# Mutating a minibinder against ribosome-binding factor A

The target is ribosome-binding factor A from Alphaproteobacteria.

Target sequence: MVNNFDYKINSKSKNNSTKSQRQLRVGEELRHLISNALLRESFYDQIIENNTITVTEVNVSPDLKNAKVYIMPLGGENKLEVLDSLNKSNGRIKKLISSNINLRQIPKLQFKIDETFEYAKKIENILQKIKK

Starting binder: DGLTEEQAQMPLTPESKRAVREQTREPLAQFSPRAQVHLTRDMDIMLGMRGRQISEALRALERELRAAKTERRQRFTAFLILAARLMLRAIASQ

Predicted complex (target, then binder):
């Protein structure tokens, strides 16, 4: 009880709801399928083919109609170009994964850059300076 | 922070470190595996601090939370704030 009070003192963190088991399963399945499609299929897009793109997480909405697909290009280069190309290739990606997923409706995909590493590095630097 | 001068110079005991890790286990599990690695590393840095440093870290993290532009950054920072507060509470109880 006390720990929950401390965690909830900052109301900004409370906006994140707990995901259902179905959301988690569909998200991981989509991550796997999208990763395989990016690795093994031709997109006829020089930006996609010339970059190694990692799919780090897929967050599916509670109604399973929308999915945020977090990606990181190897080395962090060409992020905006890769993001634009992936969003433009949305229909092909959906088509490539549709035969391998057992859902009545494939979620609408929105590709986003995964900021976790960059932000984590900023925070780590702050903490290291305080420790030293 | 409410720490005495003795508490400000006090490290966390192994028992207190274990308690903080257990108390943060479920909140940590809500993050992606990649984020969990970074959060664990940051928590380990703070677990090695003394009370005054943890208090300074808490204030710095609170500033970062106010500046955070996205919900993912806010959730990341809020976890570390929780951990820092648990550490200060543990020091006060030692």
């Amino acid at each position: 009880m006390v720990n929950n009070f401390d965690y909830k003192i900052n109301s900004k963190s409370k906006n994140n709801s707990t995901k259902s088991q179905r959301q988690l399963r569909v998200g991981e399945e989509l991550r796997h399928l999208i990763s395989n499609a990016l690795l093994r299929e031709s997109f006829y897009d020089q930006i996609i083919e010339n970059n190694t793109i990692t799919v780090t997480e897929v967050n599916v909405s509670p109604d399973l109609k929308n999915a945020k697909v977090y990606i990181m290009p190897l080395g962090g280069e060409n992020k905006l170009e890769v993001l634009d190309s992936l969003n433009k290739s949305n229909g092909r990606i959906k088509k490539l994964i549709s035969s391998n997923i057992n859902l009545r409706q494939i979620p609408k995909l929105q590709f986003k850059i995964d900021e976790t590493f960059e932000y984590a590095k900023k925070i780590e630097n702050i903490l290291q300076k305080i420790k030293k | 922070d409410g720490l005495t001068e003795e508490q400000a110079q006090m490290p966390l005991t192994p028992e207190s470190k274990r308690a903080v890790r257990e108390q943060t286990r479920e909140p940590l599990a809500q993050f992606s595996p990649r984020a969990q690695v970074h959060l664990t590393r940051d928590m380990d840095i703070m677990l090695g601090m003394r009370g005054r440093q943890i208090s300074e870290a808490l204030r710095a993290l609170e500033r970062e939370l106010r500046a955070a532009k996205t919900e993912r950054r806010q959730r990341f920072t809020a976890f570390l704030i929780l951990a820092a507060r648990l550490m200060l509470r543990a020091i006060a109880s030692q």

Every structure and binding effect described here is computed, not measured.

## Gln75 and Val81

Would you expect glutamine in place of the binder's Arg75 and valine in place of Ile81 to destabilise the complex?

No, predicted stability stays about the same. Neither position has a steady target contact beforehand, and Gln75 only grazes target Asn16. The starting binder remains the parent, the best design so far.

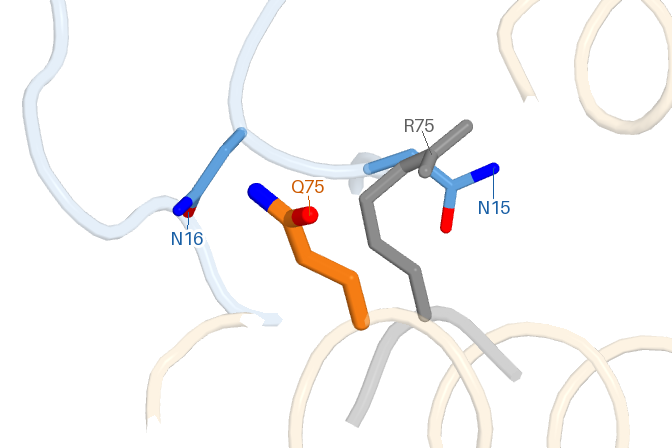
Glutamine in place of Arg75 near target Asn15 and Asn16, with the old side chain gray, the new one orange and target residues blue. Only one of the repeated predictions is pictured each time, with dashes for its possible hydrogen bonds; a bond that most other predictions lack is treated as absent in the text.

## Asp64 and Glu75

True or false: aspartate in place of Glu64 and glutamate in place of Arg75 would cost the binder some binding.

True, much predicted binding is lost. Glu64 forms a salt bridge with target Lys122 and rests against Ile123 and Ile126. Shorter aspartate may fit less well, but the design cannot be placed reliably, so the cause is uncertain.

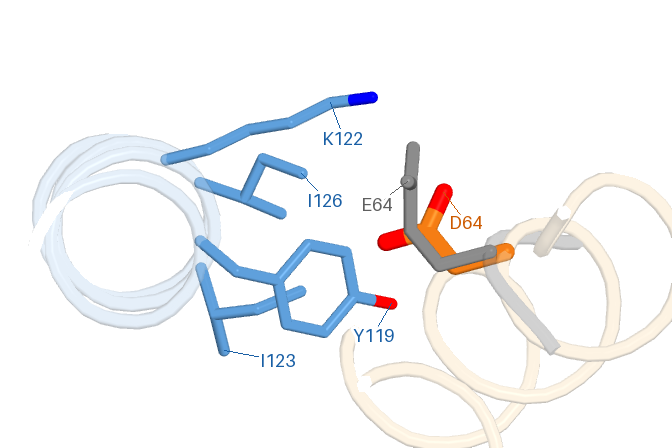
Aspartate in place of Glu64, overlaid on the parent's pose beside target Lys122, Ile123 and Ile126.

## Glu42, Asn53, Ser60 and Phe86

Do glutamate in place of Asp42, asparagine in place of Gln53, serine in place of Ala60 and phenylalanine in place of Leu86 strengthen or weaken the complex?

They are predicted to weaken it greatly. Glutamate keeps a negative charge at a position close to target Glu124, and asparagine may fall short of Gln53's hydrogen bonds to the target backbone. Without a trustworthy pose, both ideas remain guesses.

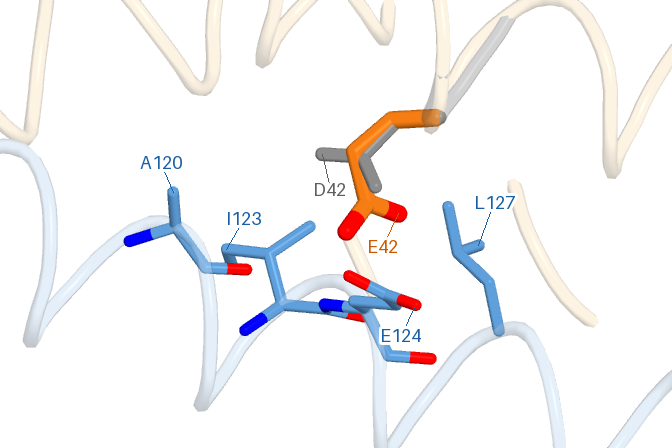
Glutamate in place of Asp42, overlaid on the parent's pose beside target Glu124 and Leu127.

## Arg11 and Phe49

Is binding impaired by arginine in place of Pro11 and phenylalanine in place of Met49?

No, predicted binding is preserved. Position 11 makes no lasting contact. Phe49 loses methionine's contact with target Leu127 but still covers Ile130 and Lys131, suggesting that either hydrophobic side chain serves.

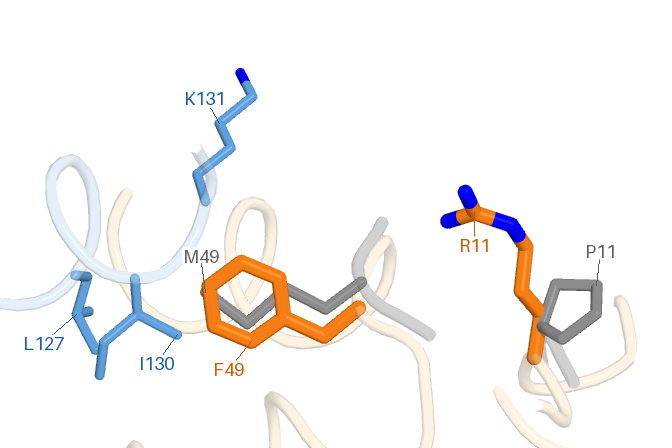
Phenylalanine in place of Met49 and arginine in place of Pro11, with target Leu127, Ile130 and Lys131.

## Asp48, Met53, Pro56 and Lys73

Would you expect aspartate in place of Gly48, methionine in place of Gln53, proline in place of Glu56 and lysine in place of Arg73 to destabilise the complex?

No, modelled stability hardly changes. Asp48 gains a salt bridge to target Lys131, perhaps offsetting the loss of Gln53's hydrogen bonds and reduced packing against target Ile130. Lys73 preserves the bridge to target Glu115.

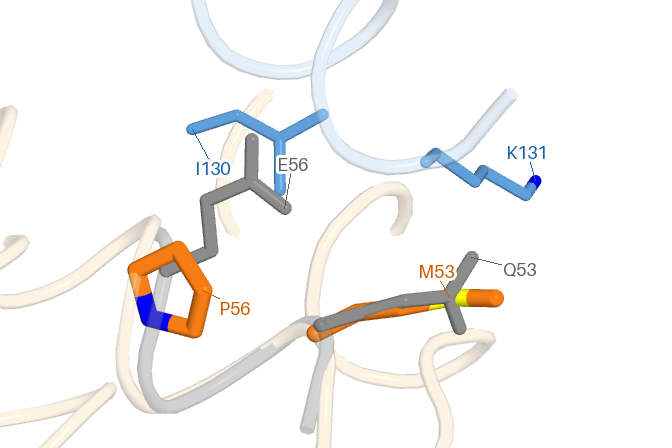
Methionine in place of Gln53 and proline in place of Glu56, beside target Ile130 and Lys131.

## Tyr61, Phe64, Leu85 and Tyr86

True or false: tyrosine in place of Leu61 and Leu86, phenylalanine in place of Glu64 and leucine in place of Arg85 would cost some binding.

True, the predicted loss is large, and no dependable pose emerges. Leu61 and Glu64 both meet target Ile123, where two aromatic rings might crowd the interface. Phenylalanine also cannot form the salt bridge to target Lys122.

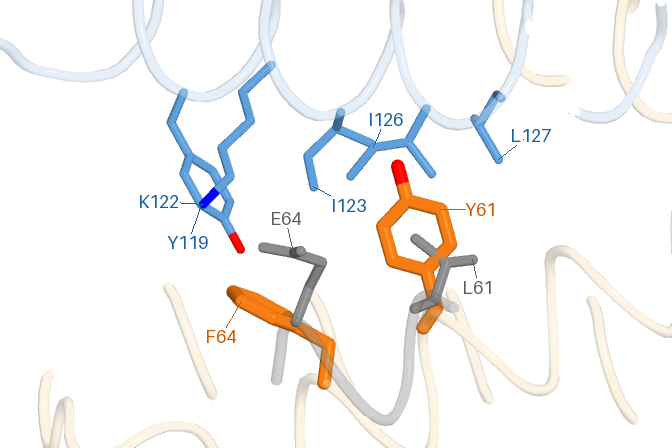
Phenylalanine in place of Glu64 and tyrosine in place of Leu61, overlaid on the parent's pose beside target Lys122 and Ile123.

## Leu38 and Lys85

Do leucine in place of His38 and lysine in place of Arg85 strengthen or weaken the complex?

They do neither in the prediction. Leucine keeps histidine's contacts with target Phe117 and Ala120 and adds Thr116, so packing seems to matter more here than polarity. Position 85 stays unengaged.

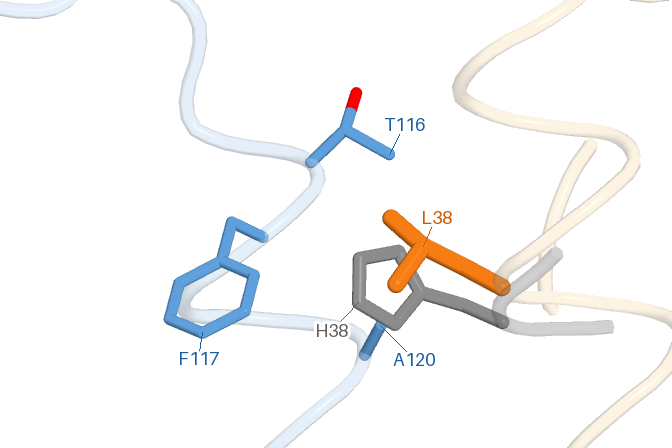
Leucine in place of His38, beside target Thr116, Phe117 and Ala120.

## Tyr42, Ala72, His73 and Thr75

Is binding impaired by tyrosine in place of Asp42, alanine in place of Arg72, histidine in place of Arg73 and threonine in place of Arg75?

Yes, predicted binding is severely impaired. Tyr42 adds packing along the target helix, but the binder shifts and loses Arg72's salt bridges to target Glu57 and Asp114, along with Arg73's to Glu115. These losses plausibly outweigh the gain.

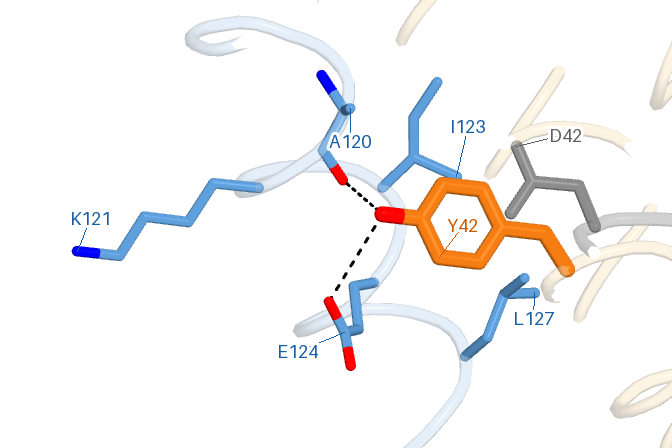
Tyrosine in place of Asp42, beside target Ala120, Ile123, Glu124 and Leu127.

## Leu30, Glu68, Leu74 and Ile82

Would you expect leucine in place of Gln30 and Gln74, glutamate in place of Ala68 and isoleucine in place of Leu82 to destabilise the complex?

Yes, the modelled complex is destabilised. These positions at most brush the target, before or after, and Arg85 even gains a salt bridge to target Asp6. The contacts do not explain the result.

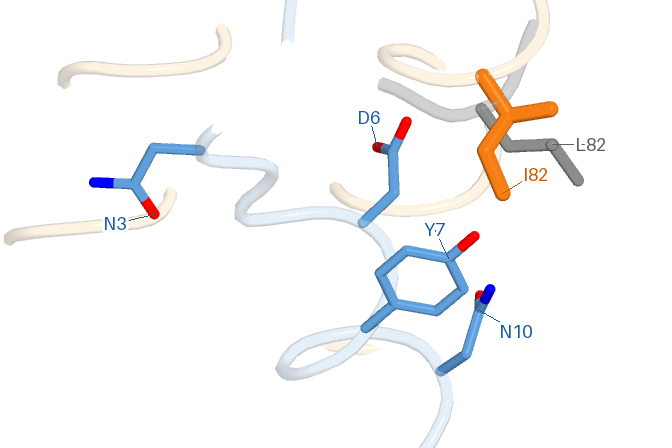
Isoleucine in place of Leu82, near target Asp6, Tyr7 and Asn10.

## Asp53 and Asp72

True or false: aspartate in place of both Gln53 and Arg72 would cost some binding.

True, predicted binding falls. Asp72 loses the salt bridges to target Glu57 and Asp114, which probably repel it. Asp53 still touches target Ile130, but the hydrogen bonds to the backbone there disappear, and the pose shifts.

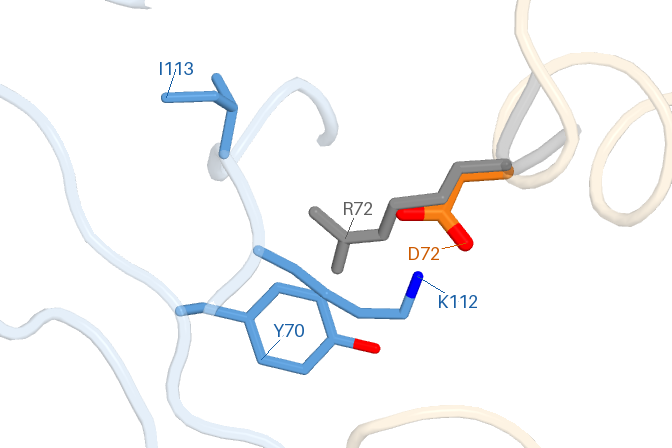
Aspartate in place of Arg72 near target Tyr70, with the parent overlaid on the new pose.

## Val34 and Leu42

Do valine in place of Arg34 and leucine in place of Asp42 strengthen or weaken the complex?

They are predicted to strengthen it, and this design becomes the parent. Leu42 removes a negative charge near target Glu124 and nestles against that residue, Ala120, Ile123 and Leu127, a largely hydrophobic patch. Val34 settles on target Thr56, which arginine only skimmed. Either mutation could account for the gain.

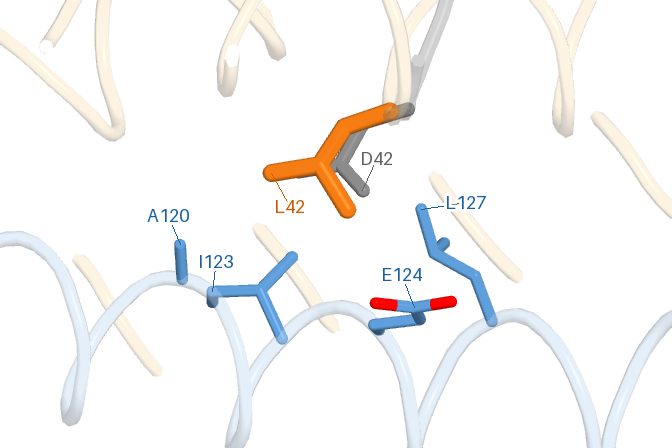
Leucine in place of Asp42, beside target Ala120, Ile123, Glu124 and Leu127.

## Leu38, Asp56, Ile60 and Met72

Is binding impaired by leucine in place of His38, aspartate in place of Glu56, isoleucine in place of Ala60 and methionine in place of Arg72?

Yes, predicted binding is impaired. Ile60 gains packing against target Ile126 and Ile130, but Asp56 nearly loses Ile130 and the binder shifts. Met72 lies against target Glu115, Thr116 and Tyr119, perhaps a poor trade for arginine's salt bridges.

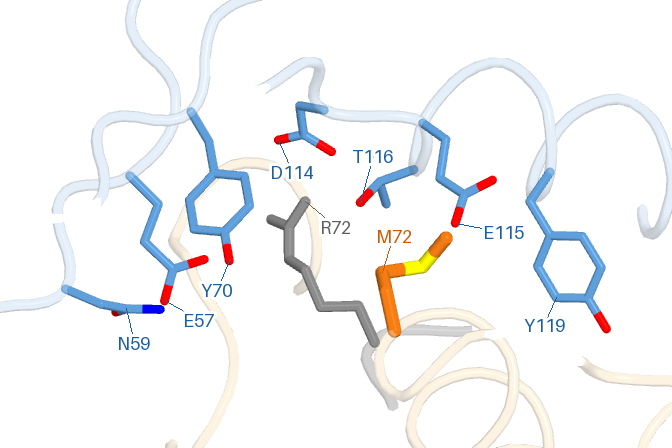
Methionine in place of Arg72, near target Glu115, Thr116 and Tyr119.

## Gln72 and Lys85

Would you expect glutamine in place of Arg72 and lysine in place of Arg85 to destabilise the complex?

No, computed stability is about the same, and the parent stays. Gln72 hydrogen-bonds to target Asp114 and the backbone of Glu115 while still touching Tyr70, apparently compensating for the lost salt bridges. Lys85 finds no steady partner.

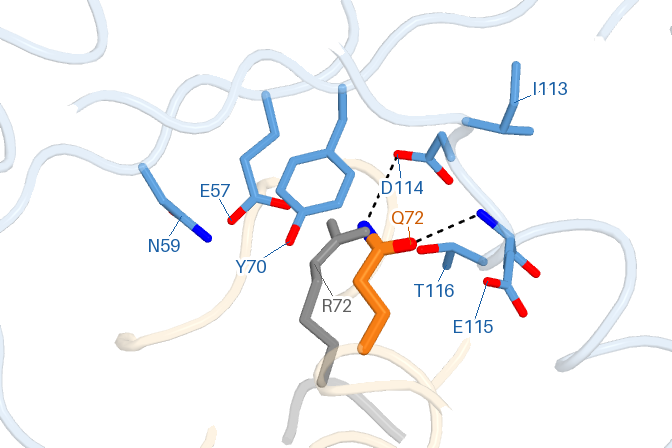
Glutamine in place of Arg72, near target Tyr70, Asp114 and Glu115.

## Glu7, Gly32, Gln72 and Val81

True or false: glutamate in place of Gln7, glycine in place of Ser32, glutamine in place of Arg72 and valine in place of Ile81 would cost some binding.

False; the design gains predicted binding and becomes the parent. In a shifted pose, Gly32's backbone hydrogen-bonds to target Glu57, where serine only packed, and Gln72 bonds to target Asp114, Thr116 and the Glu115 backbone. Binder Gln30 and Pro33 pick up target Lys19 and Arg31, while positions 7 and 81 remain unengaged. Since Gln72 and Val81 each appear in neutral designs, glycine's flexibility may be the difference, though it is never tested alone.

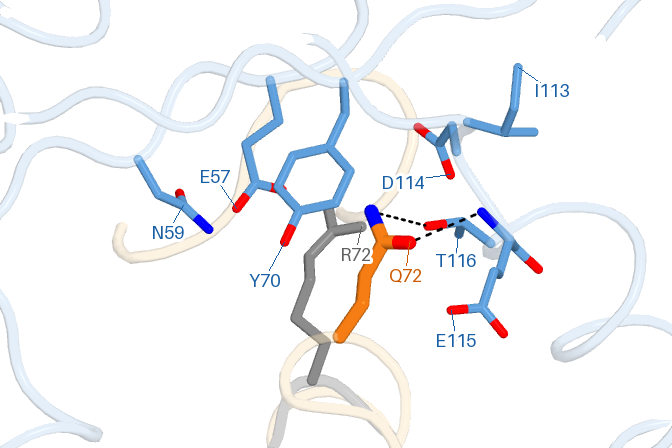
Glutamine in place of Arg72, near target Asp114, Glu115 and Thr116.

## Lys61, Trp64, Lys73 and Glu74

Do lysine in place of Leu61 and Arg73, tryptophan in place of Glu64 and glutamate in place of Gln74 strengthen or weaken the complex?

They weaken the modelled complex sharply. The binder docks differently, with Lys61 on target Leu39 and Trp64 on target Glu49 and Asn50. A new charge and a bulky ring probably suit the original site around target Ile123 poorly.

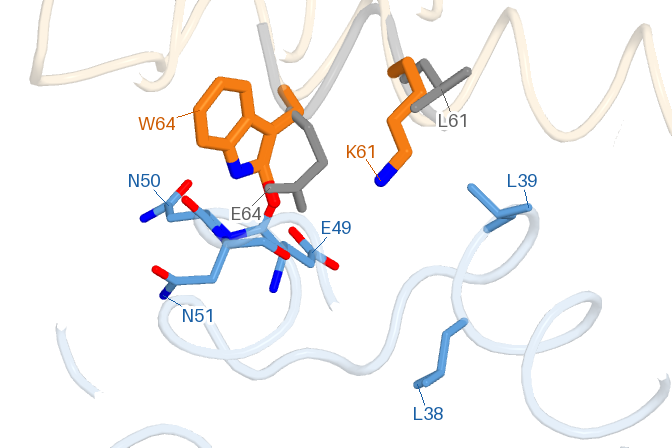
Tryptophan in place of Glu64 and lysine in place of Leu61 near target Leu39, Glu49 and Asn50, with the parent overlaid on the new pose.

## Ala32, Arg42, Asp64 and Leu73

Is binding impaired by alanine in place of Gly32, arginine in place of Leu42, aspartate in place of Glu64 and leucine in place of Arg73?

Yes, predicted binding suffers, although Arg42 keeps leucine's packing and pairs with target Glu124. Ala32 loses the hydrogen bond to target Glu57, and Leu73 the salt bridge to target Glu115. Asp64 holds target Lys122 but leaves Ile123 and Ile126. Any of these losses could contribute.

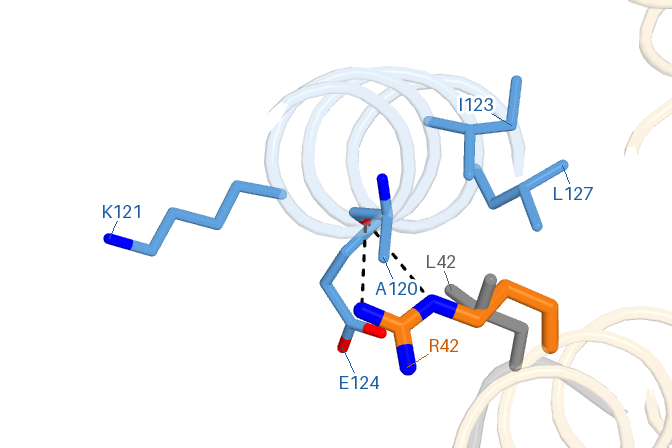
Arginine in place of Leu42, beside target Ala120, Ile123, Glu124 and Leu127.

## Leu38, Phe49, Ser62 and Gln85

Would you expect leucine in place of His38, phenylalanine in place of Met49, serine in place of Glu62 and glutamine in place of Arg85 to destabilise the complex?

No, predicted stability is similar, and the parent is kept. Despite a shifted pose, Leu38 and Phe49 preserve most of the earlier packing. Gln85 trades a salt bridge to target Asp6 for contact with Tyr7, and position 62 has no steady partner.

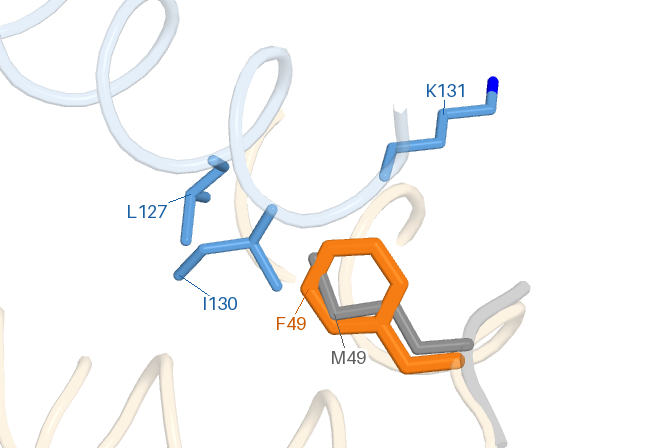
Phenylalanine in place of Met49, beside target Leu127, Ile130 and Lys131.

## The mutations carried forward

The best design carries Glu7, Gly32, Val34, Leu42, Gln72 and Val81. It is predicted to bind far better than the starting binder, with a confidently modelled interface.

Final binder: DGLTEEEAQMPLTPESKRAVREQTREPLAQFGPVAQVHLTRLMDIMLGMRGRQISEALRALERELRAAKTEQRQRFTAFLVLAARLMLRAIASQ

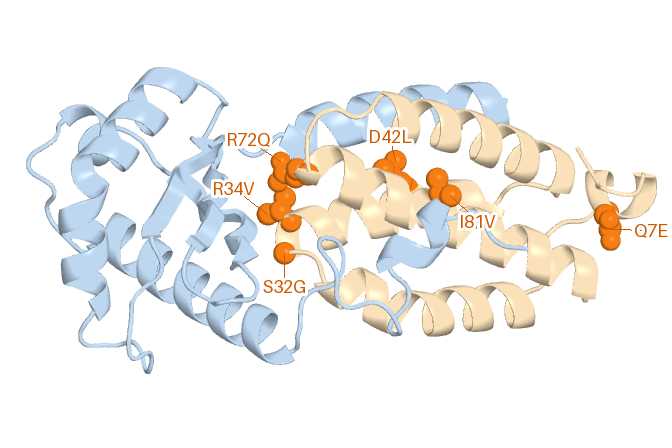
The whole final complex, with the target pale blue, the binder pale orange and mutated side chains as orange spheres.

## What this target wants

The predictions favor hydrophobic cover along the target's helix from Phe117 to Ile130, supplied by binder Leu42, Met46 and Leu61, with histidine or leucine at 38 and methionine or phenylalanine at 49. Nearby, they favor binder Glu64 for target Lys122, a positive residue at 73 for target Glu115, and arginine or glutamine at 72 for target Asp114. Binder Gly32 and Val34 appear to suit the target strand bearing Thr56 and Glu57.

Because mutations come in groups, individual effects are inferred. With that caution, the predictions favor avoiding acidic residues at binder positions 42 and 72, nonpolar ones at 72 and 73, aromatic or charged ones at 61, and shorter or aromatic replacements for Glu64.